# Substitutions in an antibody Fv modelled against a CheW-like protein

## The starting design

The target was a bacterial CheW-like domain-containing protein, possibly a single domain of it.

Target sequence: MTRFGLFGCCQIDYAVPLLQLCKVVHGKNGFLLPGIEKTVVEVLVDDGRLVPLLFLPGLSHGDPGVARTAEYKIIVESEAGLIAFSADRTFGVVAENKGEILDSGENGIVGVAGNFKYKGKVFSILDVDFLAIKLTRGG

Starting Fv: VH: QVQLQQWGAGLLKPSETLSLTCAVYGVFGDLYYWYWIRQPPGKGLEWIGEIDSDEDTKYNPSLKSRVTISVDTSKNQFSLKLSSVTAADTAVYYCARFEVTLREENLQERYIWGQGTMVTVSS VL: DIQMTQSPSSLSASVGDRVTITCRASQSVSRALNWYQQKPGKAPKLLIYAARRLSSGVPSRFSGSGSGTDFTLTISSLQPEDFATYYCQQEKDYPLTFGQGTKLEIK

Here is the predicted structure of the unmutated complex.
Amino acid sequence: MTRFGLFGCCQIDYAVPLLQLCKVVHGKNGFLLPGIEKTVVEVLVDDGRLVPLLFLPGLSHGDPGVARTAEYKIIVESEAGLIAFSADRTFGVVAENKGEILDSGENGIVGVAGNFKYKGKVFSILDVDFLAIKLTRGG
Amino acid sequence: QVQLQQWGAGLLKPSETLSLTCAVYGVFGDLYYWYWIRQPPGKGLEWIGEIDSDEDTKYNPSLKSRVTISVDTSKNQFSLKLSSVTAADTAVYYCARFEVTLREENLQERYIWGQGTMVTVSS
Amino acid sequence: DIQMTQSPSSLSASVGDRVTITCRASQSVSRALNWYQQKPGKAPKLLIYAARRLSSGVPSRFSGSGSGTDFTLTISSLQPEDFATYYCQQEKDYPLTFGQGTKLEIK
């Protein structure tokens, strides 16, 4: 029984598996590091741990300054460690069976595991482990 | 800390219907499930079923034909009915509530259990 | 149904020992795995959820690890109050299922 944390950024709505959701922080500032990967907006410090803030799928061409100043940061846990995403809207927690899972098919967006249709909105389901693995591989 | 309050008849004859009720007071989380779980004496735990915040139910297939879980939102109570009991249904019955709260920056998950009700089905 | 198998079935250890209990799922449950402690005559108490997250108020000597099918509960330095039966439980798929339990006895 999969559950999702739901949020939005820049006119796109996203879902993250609840098992991977750690916290939603307000107004947290990060650091720019020399040689930072292109997929990383900045690096946050949370409870003494380094947490890369990533560009969201479908928004990777967005302005890094907007991502850095977003009202919320969504911290999630992957098999490769903590990562974060920017959010300007949050929609709470919803069980999978309250909506419809739509597979991405052959034309899926990189870093999106599928779509969750719920109450007339479509949420891009983040592939958190894939996105985190790209960090460790330079990609 | 917080414990669910549960009650109901503890001694039944074969073929009777087991009926238990569970109550909790206070503010519910953003997502919650109300579970019934049983434990035969000296044995492990078995999930009976659940009812969620939208009153949707799921039952263990092994019990599905005999079990009904319902909620009374006006009293903040939920109930278990298990029909046609036999000696195999003798167990301690627990209600439990799973909560998720995504407020005030931190995700919080809690599992809150009732005290248990011993139900004995005699011959 | 996803079957959960715990090992060992029982264990004796001394205060201060490091104790490890394992749980194996018959198919992947990702990290949808909880650990409970149950003392005689009491309801189970949640120790670990989401495979490795410590429940509020649980001592830091308890830790969980694993993903997929293989999971471990560790008590880093056993205390007298840790005498109990321990259960793993998956919540990936219905029906929710528990391991058969591991009884921990203090020497």

All structures and outcomes came from computation, with nothing measured at the bench. Residues are numbered sequentially along each chain. Antibody residues are marked VH or VL, and all others belong to the target.

In CDR-H2, VH Asp52, Asp54 and Asp56 formed salt bridges with Lys98. CDR-H3 lay against Leu18, Leu21, Val24 and Val93, while VH Tyr33 and Phe98 packed on Arg3. VL Arg31, Arg52 and Arg53 converged on Glu77, and CDR-L3 met Met1 and Arg3. This design was the first parent sequence, the best so far against which each mutant was compared.

## VL Arg53Gln

VL Arg53, in CDR-L2, paired with Glu77 and hydrogen-bonded to the backbone of Leu19 and Leu21. When glutamine was introduced, what we saw was looser predicted binding. VL Gln53 only grazed Glu77, suggesting that a shorter, neutral side chain could not replace arginine's charge and spread of hydrogen-bond donors.

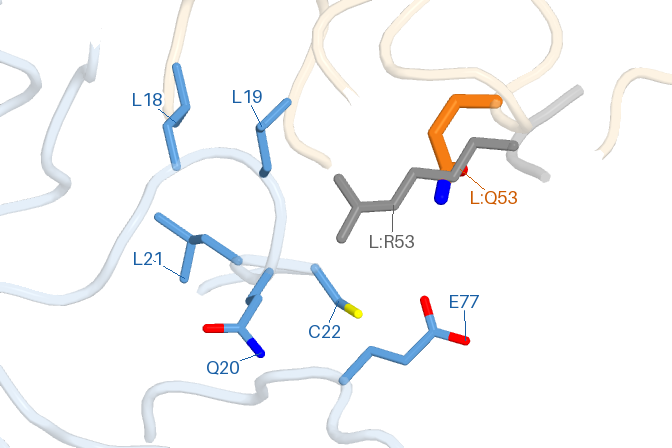
VL Arg53Gln near Leu19, Leu21 and Glu77, with the old side chain gray, the new one orange and target residues blue. In every panel, a dashed line is a polar contact in that particular model; the description keeps to bonds found in a majority of the models.

## VL Arg31Asn and Asp93Glu

VL Arg31, in CDR-L1, paired with Glu77 and hydrogen-bonded to the backbone of Leu19 and Glu77. VL Asp93 only brushed Met1. Together, the substitutions were a loss for predicted binding. VL Asn31 merely packed on Leu19, and VL Glu93 made no lasting contact. The missing polar bonds were the likelier cause, although neither change was tested alone.

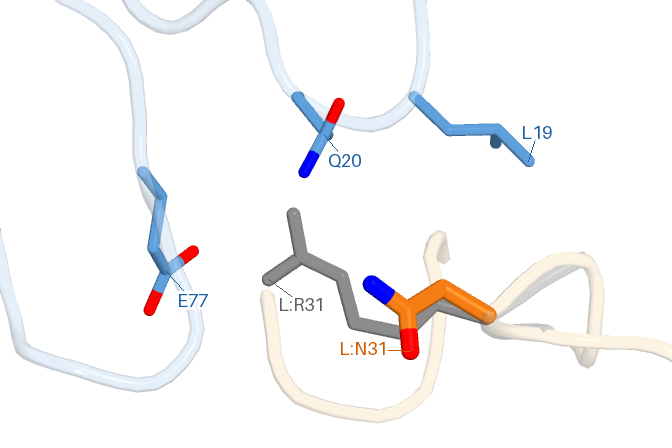
VL Arg31Asn beside Leu19, Gln20 and Glu77.

## VH Asp52Glu and Glu109Asp, VL Arg53Gly

VH Asp52 paired with Lys98, VH Glu109 lightly touched Leu18, and VL Arg53 held Glu77 and the nearby backbone. Predicted binding with these substitutions worsened sharply. The mutant could not be placed reliably on the target, so there were no new contacts to read. Glycine removed the arginine side chain entirely, but the altered reach of either acid may also have mattered.

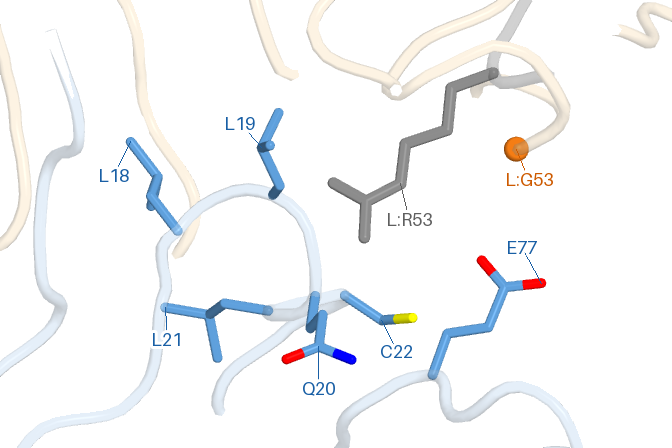
VL Arg53Gly with Leu19, Leu21 and Glu77.

## VH Arg103Thr and Leu107Phe

In CDR-H3, VH Arg103 had no persistent partner, and VH Leu107 packed on Leu18 and Leu21. Modelled binding strength for this mutant seemed higher than for the parent sequence, which it replaced.

VH Phe107 kept both leucines and added Cys22 and Lys23, while VH Thr103 skimmed Val24 and Thr90. VH Leu102 moved from Val24 to Gly5, Thr90 and Gly92, and VH Glu105 lost its backbone hydrogen bond to Val24. The ring probably covered the hydrophobic patch more fully, though either substitution could have helped reseat the loop.

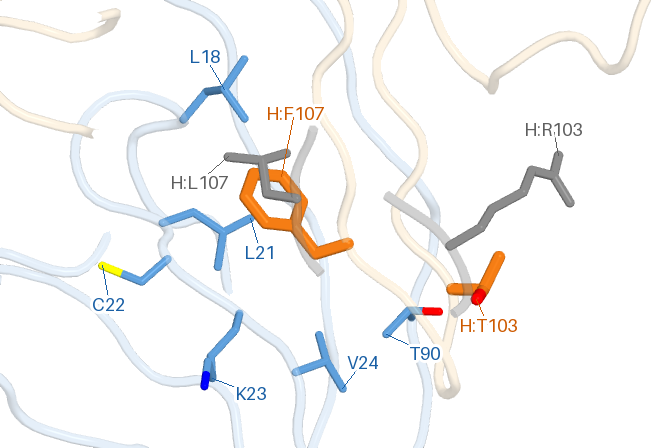
VH Leu107Phe and Arg103Thr with Leu18, Leu21, Cys22, Lys23, Val24 and Thr90.

## VH Phe107Ile

VH Phe107 spanned Leu18, Leu21, Cys22 and Lys23. Introducing isoleucine gave much looser predicted binding. VH Ile107 no longer reached Leu18, VH Leu102 left Gly5 and Thr90, and VH Tyr33 lost a hydrogen bond to Arg3. Since leucine had also reached Leu18, isoleucine's shorter, β-branched shape seemed a poor fit despite its hydrophobicity.

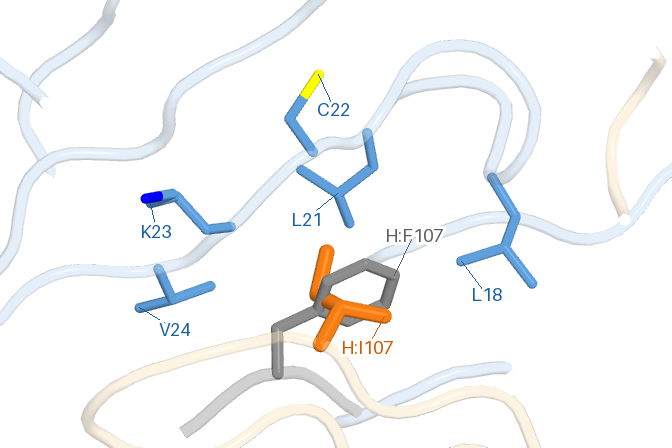
VH Phe107Ile against Leu18, Leu21, Cys22 and Lys23.

## VH Asp52Glu, VL Arg31Ser and Arg53Lys

VH Asp52 paired with Lys98, and both VL arginines with Glu77. VL Arg53 also packed on Cys22 and bonded to the backbone from Leu19 to Leu21. This combination was a large loss for predicted binding, and no dependable pose emerged. Lysine keeps the charge but lacks arginine's broad hydrogen-bonding group. That may have contributed, but it could not be separated from the other changes.

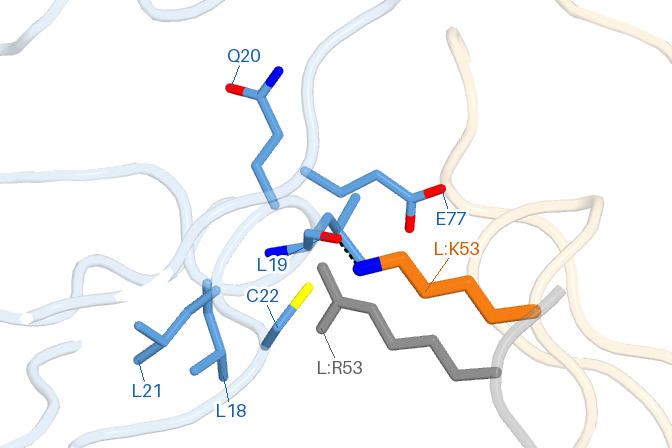
VL Arg53Lys near Leu19, Gln20, Leu21, Cys22 and Glu77.

## VH Asp30Tyr

VH Asp30, in CDR-H1, made only glancing contact with Gly92 and Val93. Predicted binding with tyrosine worsened greatly, and the model found no convincing placement. Such light contacts did not explain the result, though the ring may have crowded the target or disturbed the loop.

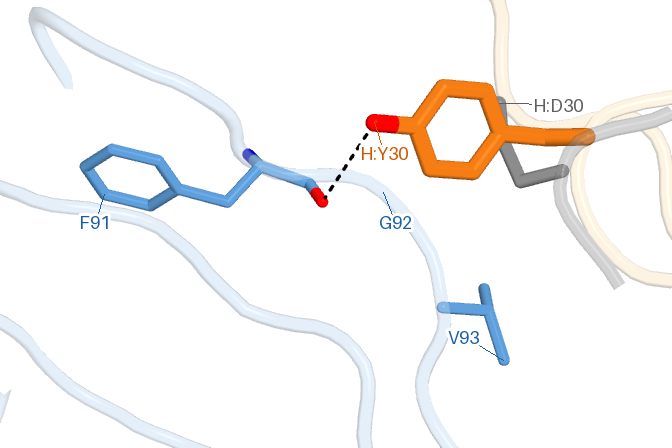
VH Asp30Tyr beside Phe91, Gly92 and Val93.

## VL Ala50Leu, Arg53Met and Tyr94Pro

VL Ala50 brushed Leu19, VL Arg53 held Glu77 and the backbone from Leu19 to Leu21, and VL Tyr94 packed on Met1. Computed binding strength for this mutant seemed far lower than for the parent sequence.

The pose shifted. VL Leu50 packed on Leu19 and VL Met53 on Glu77 and Leu82, but VL Pro94 had no stable contact, and VH Phe98 left Arg3. The added nonpolar packing apparently could not offset the lost polar bonds and the displacement.

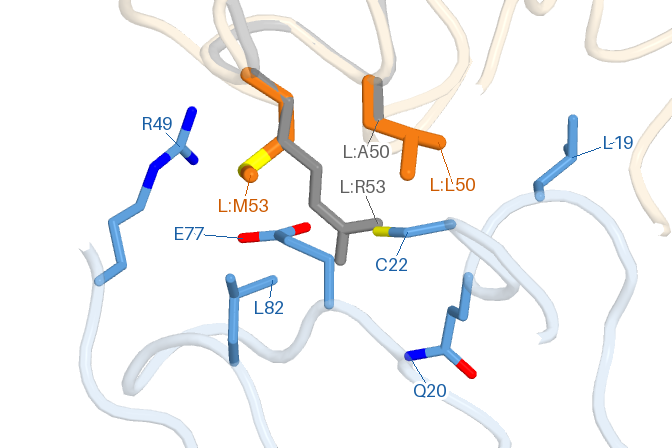
VL Arg53Met and Ala50Leu near Leu19, Glu77 and Leu82, with the old binder laid onto the new pose.

## VL Arg52Leu

VL Arg52 formed a salt bridge with Glu77. When leucine was introduced, predicted binding stayed about steady, and the parent sequence was kept. VL Leu52 made only marginal contact with Glu77. The bridge was probably dispensable because VL Arg31 and Arg53 already served the same carboxylate.

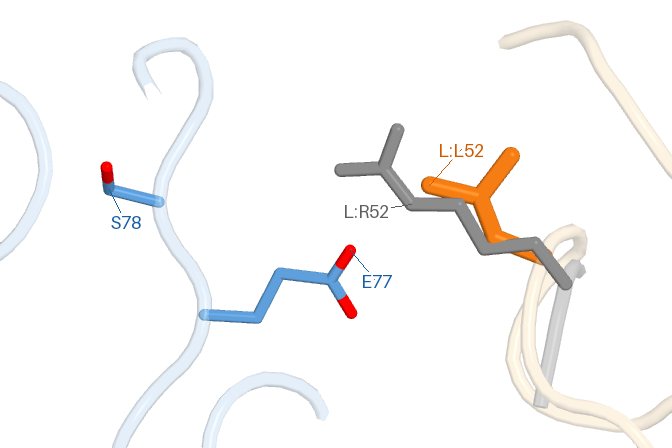
VL Arg52Leu next to Glu77 and Ser78.

## VH Asp54Ser, VL Arg31Lys and Arg53Trp

VH Asp54 paired with Lys98 and both VL arginines with Glu77, with VL Arg53 also bonding to the target backbone. The set was a large loss for predicted binding.

VH Ser54 scarcely reached Lys98, whereas VL Lys31 kept its salt bridge. VL Trp53 packed on Cys22, Glu77 and Leu82 and hydrogen-bonded to Glu77, but made none of the bonds to Leu19, Gln20 and Leu21. VH Phe98 also left Arg3. Weakening both charged sites at once plausibly explained the drop.

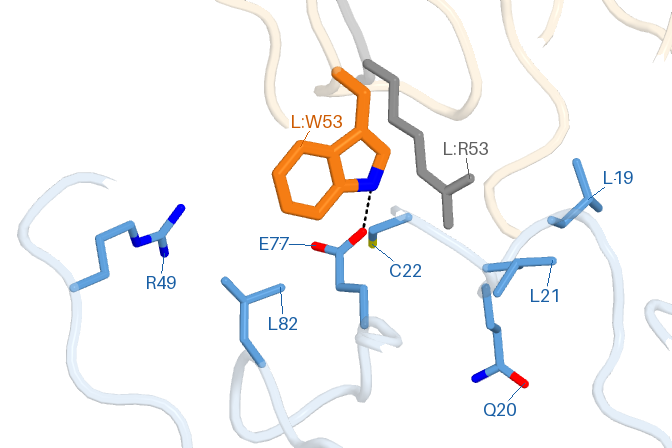
VL Arg53Trp among Leu19, Leu21, Cys22, Glu77 and Leu82.

## VH Phe98Trp

VH Phe98, at the base of CDR-H3, packed on Arg3. Predicted binding with tryptophan improved, and this mutant became the parent sequence. VH Trp98 kept Arg3 and also reached Leu18, while VL Arg31 switched its salt bridge from Glu77 to Asp129. The larger indole likely filled the space between the target's arginine and leucine, offering a surface suited to both.

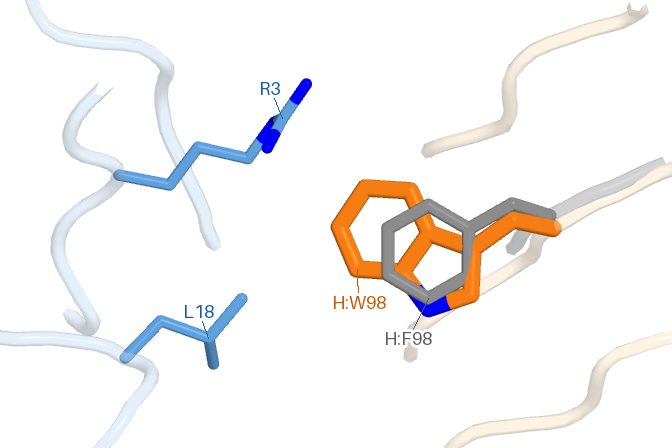
VH Phe98Trp with Arg3 and Leu18.

## VH Leu102Phe and Glu105Tyr, VL Glu91Asp

VH Leu102 packed on Gly5, Leu21, Thr90 and Gly92. VH Glu105 had no regular partner, and VL Glu91 only grazed Met1 and Arg3. Modelled binding strength seemed higher than for the parent sequence, so all three substitutions were carried forward.

VH Phe102 added Leu6, Phe7, Val24, Ile74 and Val93 to the leucine's contacts. VH Tyr105 packed on His26, and VL Asp91 made a salt bridge with Arg3 and a backbone hydrogen bond with Met1. VH Glu104 lost some hydrogen bonding to Thr90, and VL Tyr94 left Met1. The target's glycines probably left room for a ring among the hydrophobic strand residues, though all three changes may have contributed.

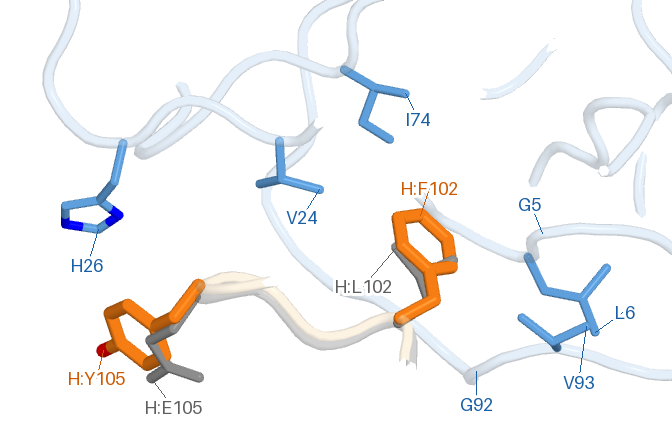
VH Leu102Phe and Glu105Tyr with Gly5, Leu6, Val24, His26, Ile74, Gly92 and Val93.

## VH Phe102His

VH Phe102 sat in the largely nonpolar pocket around Gly5 and Gly92. With histidine introduced, what we saw was much looser predicted binding. VH His102 retained only Thr90, and VH Glu104 lost its remaining hydrogen bond there. Both leucine and phenylalanine had packed more widely, so the pocket appeared to need hydrophobicity, which the polar imidazole supplied poorly.

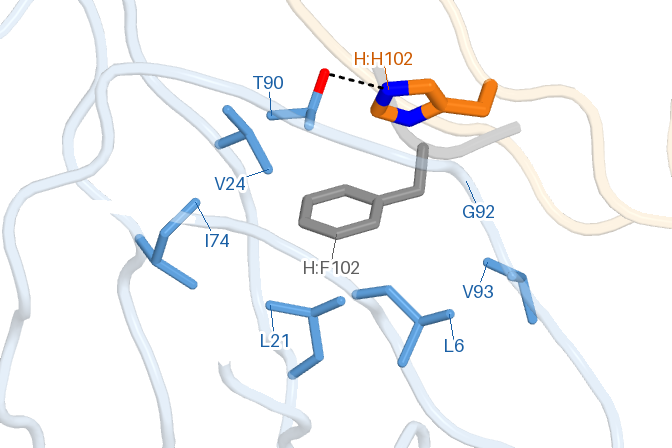
VH Phe102His near Leu6, Leu21, Val24, Ile74, Thr90 and Val93.

## VH Asn106Ser and VL Lys92Tyr

VH Asn106 brushed Val24, and VL Lys92 made a backbone-to-backbone hydrogen bond with Met1. The pair was roughly binding-neutral in the prediction and was not retained. VH Ser106 and VL Tyr92 reproduced the same contacts, as might be expected when one is slight and the other uses only main-chain atoms.

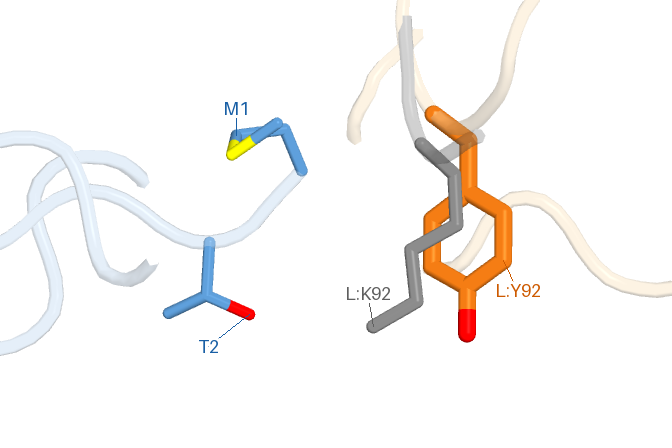
VL Lys92Tyr beside Met1 and Thr2.

## The resulting design

The best design carried VH Phe98Trp, Leu102Phe, Arg103Thr, Glu105Tyr and Leu107Phe, with VL Glu91Asp. Its interface was modelled with confidence, and its predicted binding was far better than at the start.

Final Fv: VH: QVQLQQWGAGLLKPSETLSLTCAVYGVFGDLYYWYWIRQPPGKGLEWIGEIDSDEDTKYNPSLKSRVTISVDTSKNQFSLKLSSVTAADTAVYYCARWEVTFTEYNFQERYIWGQGTMVTVSS VL: DIQMTQSPSSLSASVGDRVTITCRASQSVSRALNWYQQKPGKAPKLLIYAARRLSSGVPSRFSGSGSGTDFTLTISSLQPEDFATYYCQQDKDYPLTFGQGTKLEIK

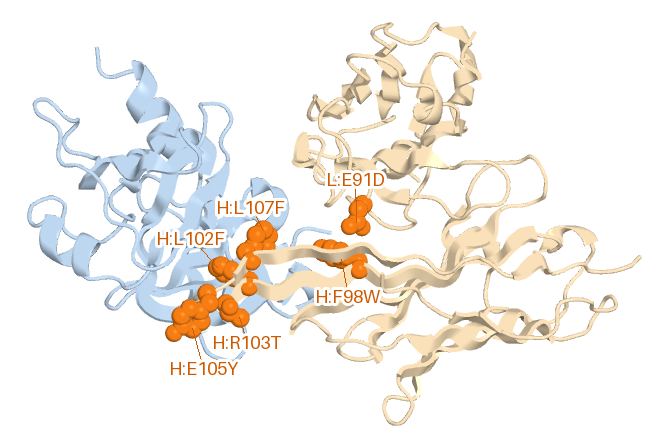
The whole final complex, with the target pale blue, the binder pale orange and side chains that differ from the start as orange spheres.

## What this target wants from a binder

The predictions favored large hydrophobic rings in CDR-H3: VH Trp98 against Arg3 and Leu18, VH Phe102 in the pocket around Gly5 and Gly92, and VH Phe107 across Leu18 and Leu21 to Lys23. VH Tyr105 on His26 and VL Asp91 on Arg3 were favored only as part of a combination.

Around this core, they favored keeping VL Arg53 for its bonds to the backbone from Leu19 to Leu21, VL Arg31 near Glu77, and the CDR-H2 aspartates around Lys98. Only VL Arg53 among these was changed alone, and every mutant that replaced it fared worse. VL 52, VL 92 and VH 106 tolerated the changes tried.

The predictions argued against a polar ring at VH 102, β-branched isoleucine at VH 107, tyrosine at VH 30, and trading the hydrogen bonds of VL Arg53 for packing.